The target was a DUF2487 domain-containing protein from Planifilum, and the sequence used may represent a single domain of it.

Target sequence: MRLTEMRQDEWTKVAPYVDTLCLPVYRTAFSEKRIRLEERRVVEAVADRVERALTGRLLLLPAIAYEGGDREAFRAYLGNVLAELARSAFHHLVIVVPEDLAEAAEARGKIAVHPLPSRNEATEEEIEEWAEALRERIVRLWQGADDENASDEES

The starting design was a 74-residue helical minibinder: SEIERIIDSSNDLEELQAIYAYLVEKRFEVEQSKDKMDPEEYERQMKEYSRLVNKAWIKIYLLKLEQERENANQ

Folding the sequences together gives this model.
């Protein structure tokens, strides 16, 4: 499910089923009229495929699509957003982000940071492979480290 | 629990889907009761319902994949 297409009355019906948030994060850089669009294309395509594969449990959020001119301010802003989402009743928060921007997000608790390769002109086959890897990672998150952690502690 | 044994042994997709919906509803009732519960009991019930929800979901997911594979081989 996608937040950008969700109505409030629809949300009330599906809210019990949705326990995972997916947040795309990327840069839309501007230099005069030149616009860097490949990060958006790759990140959004991977997130879109994963949302379709895991529909019913996963809510795709609108992307944080702009870094701005100050990496420190961006890191602080992103940190505040993630802290707010982590205080919510959602069980998992998955951040999909280009690998060279991934350090702006801190993996902690229910927050999983999923870096994607930074490539010009990624093929549909590559995007499909990266989406499958993310889907498999999310399924592993749902299978839950709690049983594995409990076994390790008790052994 | 009896529900976990049914999830583990069932291959009936309709049965598993009904169990999944039941577990999701129970988890939601616990979520809505947070302020009326002992915090430790809340965490225990949320953890257990989430574990069962995930177990049921994964089994349904794997059964659907197997049915798609069988259909593709016809």
């Amino acid at each position: 499910m996608r937040l950008t297409e969700m109505r409030q009355d629809e949300w009330t019906k599906v809210a019990p089923y949705v326990d995972t948030l997916c947040l795309p994060v990327y840069r839309t850089a501007f230099s005069e009229k030149r616009i860097r669009l490949e990060e958006r294309r790759v990140v959004e395509a991977v997130a879109d495929r994963v949302e379709r594969a895991l529909t019913g449990r996963l809510l795709l959020l609108p992307a944080i699509a702009y870094e701005g001119g100050d990496r420190e301010a961006f890191r602080a802003y992103l940190g505040n957003v993630l802290a707010e989402l982590a205080r919510s009743a959602f069980h998992h928060l998955v951040i999909v982000v280009p690998e060279d921007l991934a350090e702006a997000a801190e993996a902690r608790g229910k927050i999983a940071v999923h870096p994607l390769p930074s490539r010009n002109e990624a093929t549909e086959e590559e995007i499909e492979e990266w989406a499958e890897a993310l889907r498999e990672r999310i399924v592993r998150l749902w299978q839950g480290a709690d049983d594995e952690n409990a076994s390790d502690e008790e052994s | 629990s009896e529900i976990e044994r049914i999830i583990d042994s069932s291959n009936d997709l309709e049965e598993l889907q009904a169990i999944y919906a039941y577990l999701v509803e129970k988890r939601f009732e616990v979520e809505q009761s947070k302020d009326k519960m002992d915090p430790e009991e809340y965490e225990r019930q949320m953890k257990e319902y989430s574990r069962l929800v995930n177990k049921a979901w994964i089994k349904i997911y794997l059964l659907k994949l197997e049915q798609e594979r069988e259909n593709a081989n016809q």

The site on the target comprised Ala15, Pro16, Tyr17, Leu54, Arg135, Val139, Trp142 and Gln143 in helices, together with Asp19, Arg57, Ala89 and His91 in loops. The binder faced it with helices 2 and 3. All structures and outcomes described here were computed, and none was tested experimentally. Each step altered the binder and was compared with the reference, the best design up to that point.

Step 1 put histidine in place of Glu25 and tyrosine in place of Phe28, and was predicted to improve binding. Glu25 had made no lasting contact, whereas His25 lay against the target's Pro16 and Tyr17. Tyr28 kept the contact with Pro16 that phenylalanine had made. Proline and tyrosine offer flat surfaces to other rings, so the added histidine ring was a plausible source of the gain. Both changes entered the reference.

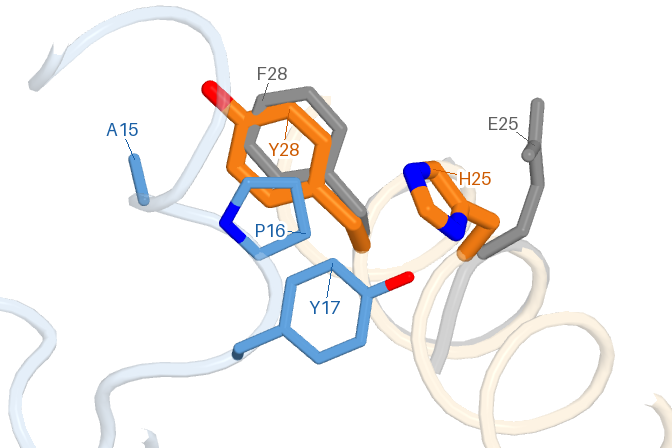
Tyrosine for Phe28 and histidine for Glu25 near the target's Ala15, Pro16 and Tyr17, with old side chains gray, new ones orange and target residues blue. Only one of the repeated predictions is pictured each time, with dashes for its possible hydrogen bonds; a bond that most other predictions lack is treated as absent in the text.

In step 2, arginine in place of Asn54 and tryptophan in place of Tyr61 made predicted affinity far lower. The variant could not be placed reliably on the target. Asn54 had hydrogen-bonded to the target's Arg57 and to the backbone of Trp142, while Tyr61 had bonded to its Arg135. The new arginine may have been repelled by the target's Arg57, and tryptophan lacks tyrosine's hydroxyl. Neither change was kept.

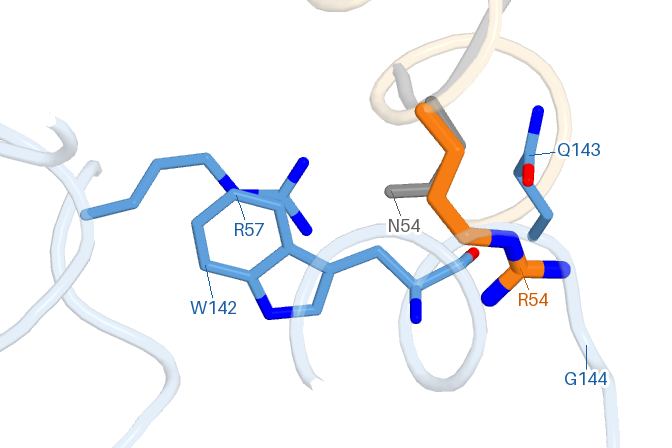
Arginine for Asn54, overlaid on the earlier pose, with the target's Arg57, Trp142 and Gln143.

Serine in place of Arg27 and tryptophan in place of Tyr28, in step 3, were predicted to be very harmful and were discarded. No dependable binding arrangement emerged. Arg27 had formed a salt bridge with the target's Asp19 and rested against its His91, roles for which serine is too short and lacks the charge. Tryptophan may also have fitted poorly at the target's Pro16.

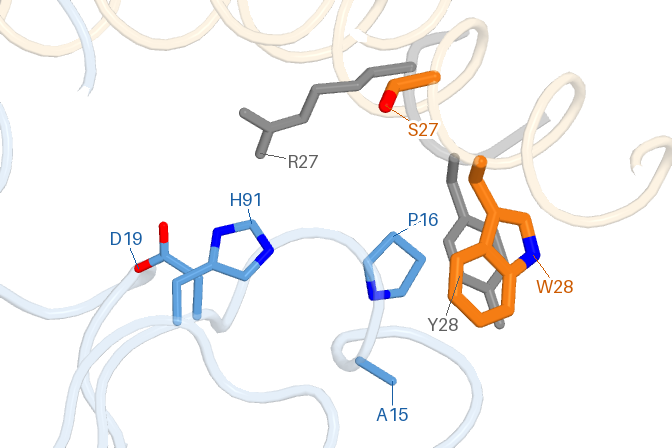
Tryptophan for Tyr28 and serine for Arg27 beside the target's Ala15, Pro16, Asp19 and His91.

Step 4 combined arginine in place of Ala21 with glutamate in place of Arg27, and was predicted to impair binding severely. The binder's position became uncertain. Glutamate probably replaced the attraction to the target's Asp19 with repulsion, and a long arginine may have crowded the target's Tyr17, where the small Ala21 had sat. The reference was retained.

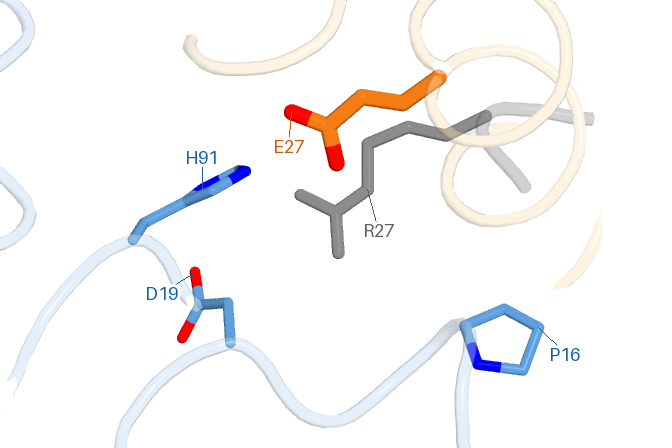
Glutamate for Arg27, shown with the target's Pro16, Asp19 and His91.

With proline in place of Ala21 and isoleucine in place of Met46, step 5 was predicted to be roughly neutral. Pro21 met the target's Tyr17 as alanine had, and Ile46, like methionine, only grazed its His91. Although proline often disturbs helices, the pair was tolerated here, but it offered no advantage and was not adopted.

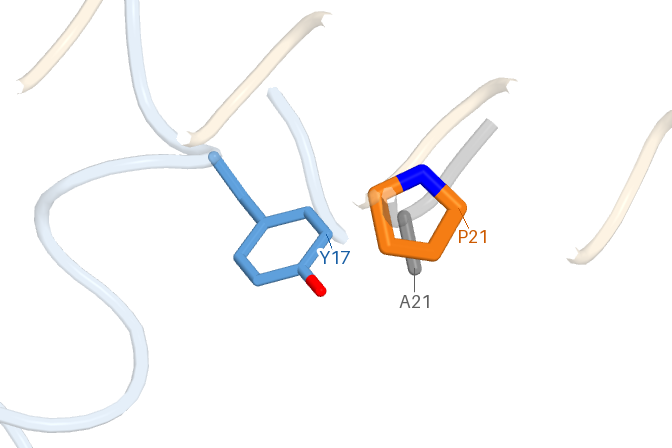
Proline for Ala21 next to the target's Tyr17.

Step 6 introduced glutamate in place of His25 and arginine in place of Tyr28, and predicted affinity was much lower. No well-defined complex was obtained, and the variant was dropped. Both original rings had covered the target's Pro16, with His25 also reaching Tyr17. Flexible, charged side chains were presumably poor substitutes on this largely nonpolar patch.

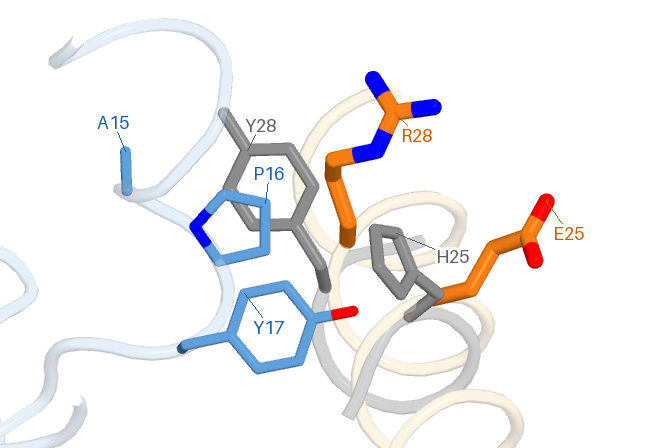
Arginine for Tyr28 and glutamate for His25 near the target's Ala15, Pro16 and Tyr17.

In step 7, tryptophan in place of Tyr20 and glutamate in place of Tyr28 were predicted to diminish binding greatly. The placement of the binder was again unreliable. Tyr20 had leaned on the target's Tyr17, and Tyr28 on its Pro16. Extra bulk at the first position, an acid replacing the ring at the second, or both could have been responsible. Neither was carried forward.

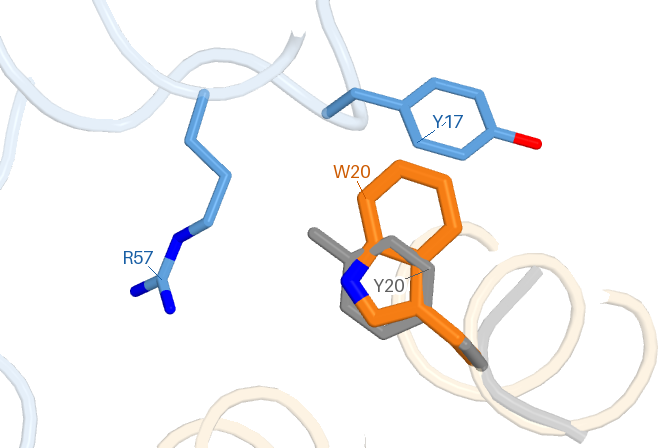
Tryptophan for Tyr20, superimposed on the earlier pose, with the target's Tyr17 and Arg57.

Step 8, with glutamate in place of both His25 and Gln32, was predicted to be harmful and was rejected. Glu25 lost histidine's contacts with the target's Pro16 and Tyr17, while position 32 made no persistent contact before or after. This pointed to the histidine as the relevant loss, in agreement with step 1, although an effect of the added charge at position 32 could not be excluded.

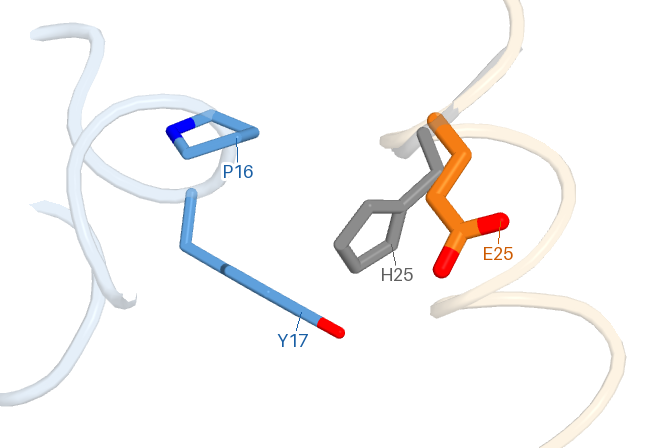
Glutamate for His25 beside the target's Pro16 and Tyr17.

Isoleucine in place of Asn54 and glutamine in place of Trp57 were predicted to be strongly deleterious in step 9. The binder had no trustworthy position, and the reference stood. The binder's Trp57 had spanned the target's Leu54, Arg57, Val139 and Trp142, a broad surface that the smaller, polar glutamine was unlikely to cover. Isoleucine, in turn, could not supply the side-chain hydrogen bonds of Asn54.

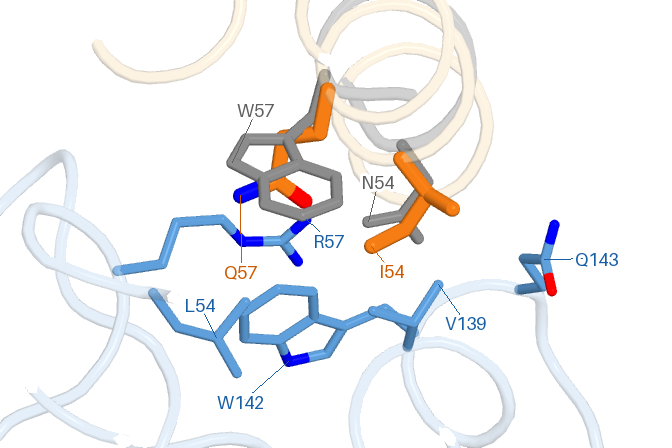
Glutamine for Trp57 and isoleucine for Asn54, overlaid on the earlier pose, with the target's Leu54, Arg57, Val139, Trp142 and Gln143.

Step 10 used tryptophan in place of Tyr20 and isoleucine in place of Val24, and was predicted to impair binding sharply. Trp20 still touched the target's Tyr17, Ile24 still touched its Pro16 and Tyr17, and the binder's His25 even gained a hydrogen bond to Tyr17. The contacts therefore did not explain the result, though both replacements were larger and may have strained the fit. They were set aside.

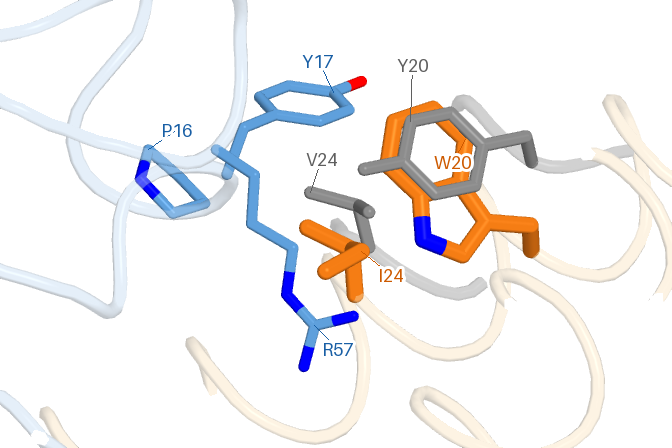
Isoleucine for Val24 and tryptophan for Tyr20 with the target's Pro16, Tyr17 and Arg57.

Predicted affinity for step 11, which had leucine in place of Asn54 and glutamate in place of Ile58, was far lower. The binder's Leu54 lay against the target's Trp142 and Gln143 but lacked asparagine's hydrogen bonds to the target's Arg57 and Trp142 backbone. Glu58 only brushed the target's Gln143, which isoleucine had contacted more fully. Nonpolar contact at position 54 apparently did not compensate for these losses, and the reference was unchanged.

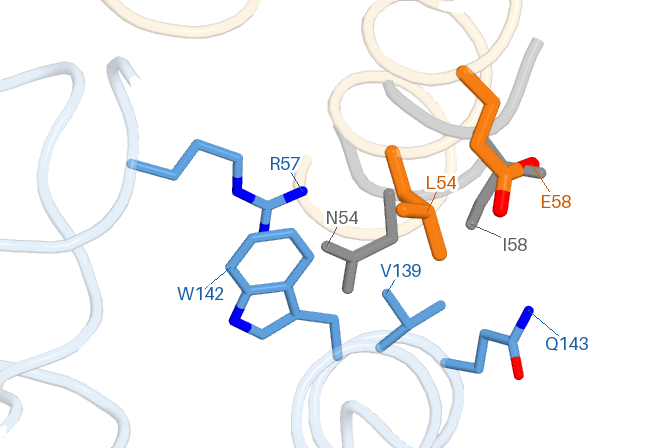
Leucine for Asn54 and glutamate for Ile58 near the target's Arg57, Val139, Trp142 and Gln143.

Step 12 placed aspartate in place of Tyr28 and leucine in place of Tyr61, and was predicted to be highly deleterious. The variant found no convincing fit and was not kept. A short acid was probably ill suited to covering the target's Pro16, and leucine has no polar group to reproduce the hydrogen bond to its Arg135.

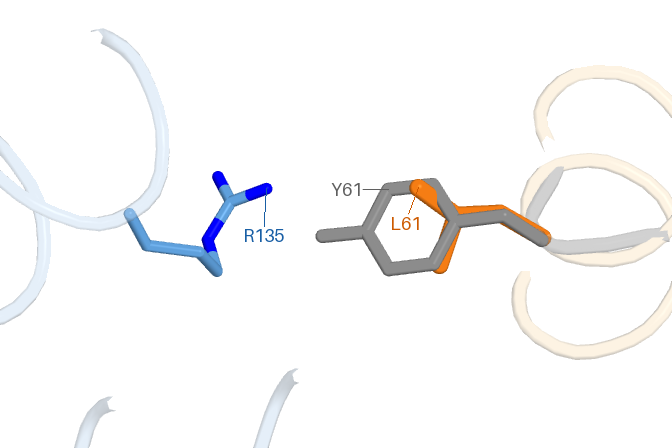
Leucine for Tyr61, laid over the earlier pose, with the target's Arg135.

In step 13, leucine in place of Glu31 and phenylalanine in place of Ile58 were predicted to boost binding. Position 31 exchanged a hydrogen bond to the target's His91 for nonpolar contact with its Ala89. Phe58 kept the contact with the target's Gln143 and extended to Val139. Either addition of hydrophobic contact could have accounted for the gain, and the pair became part of the reference.

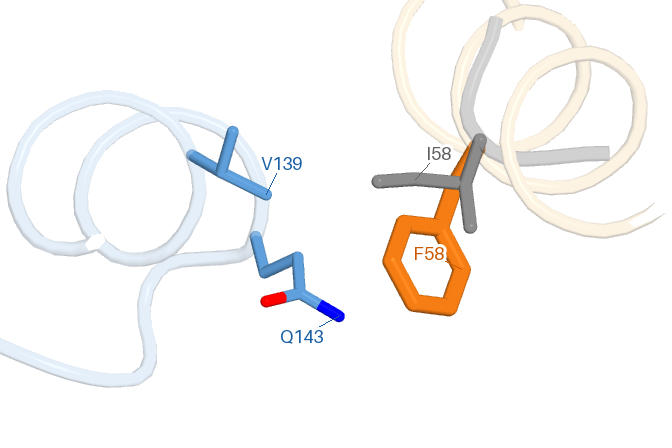
Phenylalanine for Ile58 beside the target's Val139 and Gln143.

Glutamine in place of Arg27 and phenylalanine in place of Trp57, in step 14, were predicted to diminish binding drastically. The complex could not be modelled with confidence. Glutamine is polar but cannot form a salt bridge with the target's Asp19, and phenylalanine offers less ring area to the surface around the target's Val139 and Trp142. Even these fairly conservative changes were not tolerated together, and both were discarded.

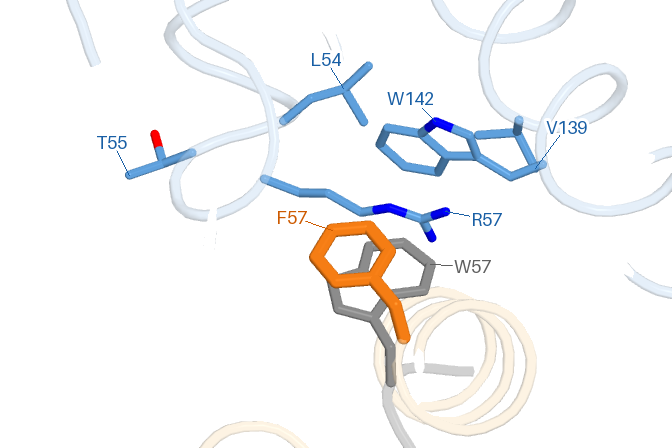
Phenylalanine for Trp57 with the target's Leu54, Arg57, Val139 and Trp142.

Step 15, with proline in place of Val24 and leucine in place of Phe58, gave lower predicted affinity and was not adopted. Pro24 remained against the target's Pro16 and Tyr17, while Leu58 kept its Gln143 but lost Val139. Elsewhere, the binder's Tyr20 reached the target's Arg57, His25 and the Ala21 backbone bonded to the target's Tyr17, and Arg27 lost contact with the target's His91. These shifts suggested that proline had distorted helix 2.

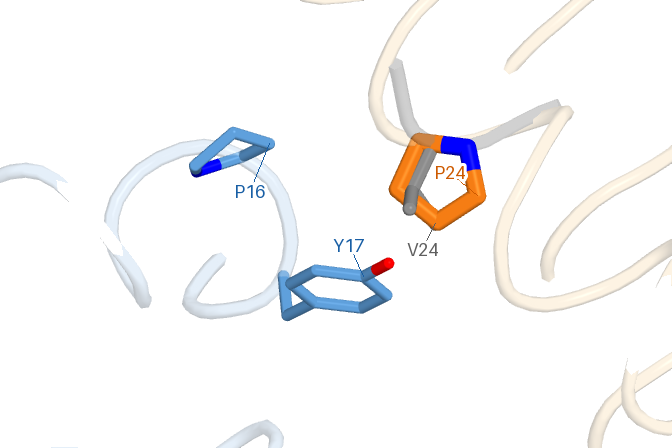
Proline for Val24 near the target's Pro16 and Tyr17.

In step 16, aspartate in place of Met46 and threonine in place of Phe58 were predicted to be beneficial. Methionine had scarcely reached the target's His91, whereas Asp46 lay against it and formed a hydrogen bond, a pairing well suited to a carboxylate and an imidazole. Thr58 lost the target's Val139 and only skimmed Gln143. Aspartate was thus the likelier source of the gain, and a large side chain at position 58 appeared dispensable. Both changes joined the reference.

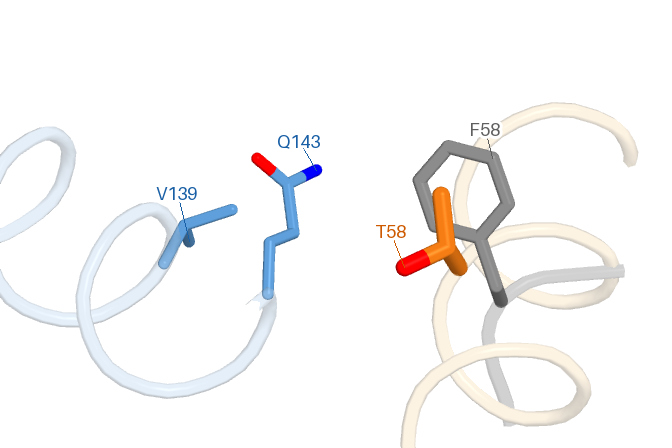
Threonine for Phe58 beside the target's Val139 and Gln143.

Step 17 put phenylalanine in place of His25 and glutamine in place of Asn54, and was predicted to impair binding. Phe25 preserved the contacts with the target's Pro16 and Tyr17. Gln54 still bonded to the target's Arg57 and touched Trp142 and Gln143, but lost the bond to the Trp142 backbone. The binder's Trp57 also lost contact with the target's Leu54 and Arg57, as did Tyr28 with the target's Ala15. The longer amide may have displaced the binder, and neither change was kept.

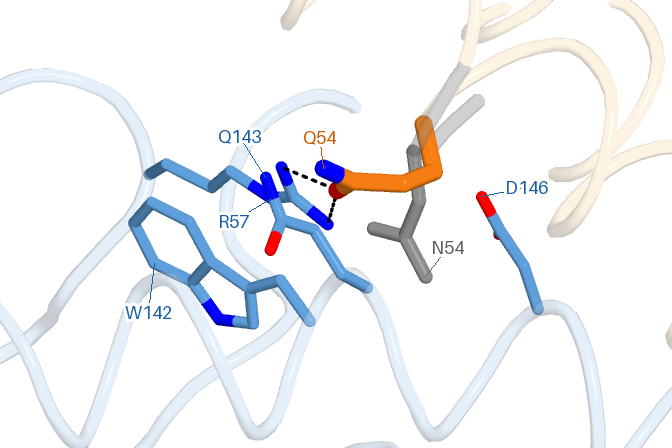
Glutamine for Asn54 with the target's Arg57, Trp142 and Gln143.

The best design overall was that of step 16, which differed from the start by His25, Tyr28, Leu31, Asp46 and Thr58. Its interface was modelled with confidence, and its predicted affinity was far higher than that of the starting design.

Final sequence: SEIERIIDSSNDLEELQAIYAYLVHKRYEVLQSKDKMDPEEYERQDKEYSRLVNKAWTKIYLLKLEQERENANQ

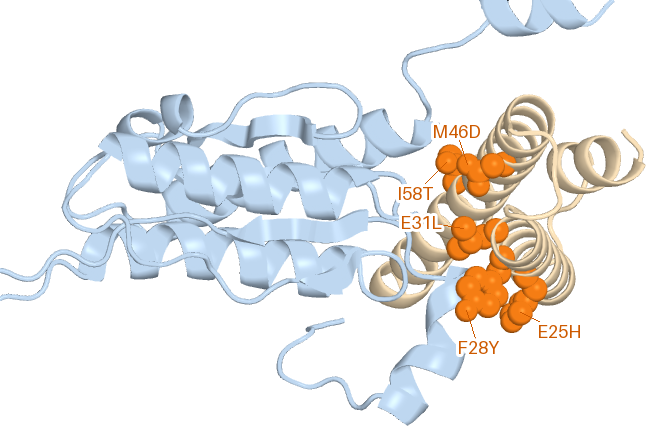
The final complex, with the target pale blue, the binder pale orange and the side chains that differ from the start as orange spheres.

Because changes were made in pairs, the preferences of individual positions remained inferences. On helix 2, the predictions favored covering the target's Ala15, Pro16 and Tyr17 with rings at binder positions 20, 25 and 28 (tyrosine, histidine and tyrosine) and compact side chains at 21 and 24. They also favored arginine at 27 for the target's Asp19, despite the nearby positive charge of its Arg57, and leucine at 31 against its Ala89.

On helix 3, they favored aspartate at 46, which joined Ser50 in hydrogen bonding to the target's His91, and asparagine at 54, whose short amide bridged the target's Arg57 and Trp142 backbone. Tryptophan at 57 supplied broad contact with the target's Leu54, Arg57, Val139 and Trp142, and tyrosine at 61 bonded to its Arg135. Position 58 appeared more permissive. The predictions argued against acids at 25, charged residues or tryptophan at 28, greater bulk at 20 and 24, proline at 24, and replacement of the binder's Arg27, Asn54, Trp57 or Tyr61.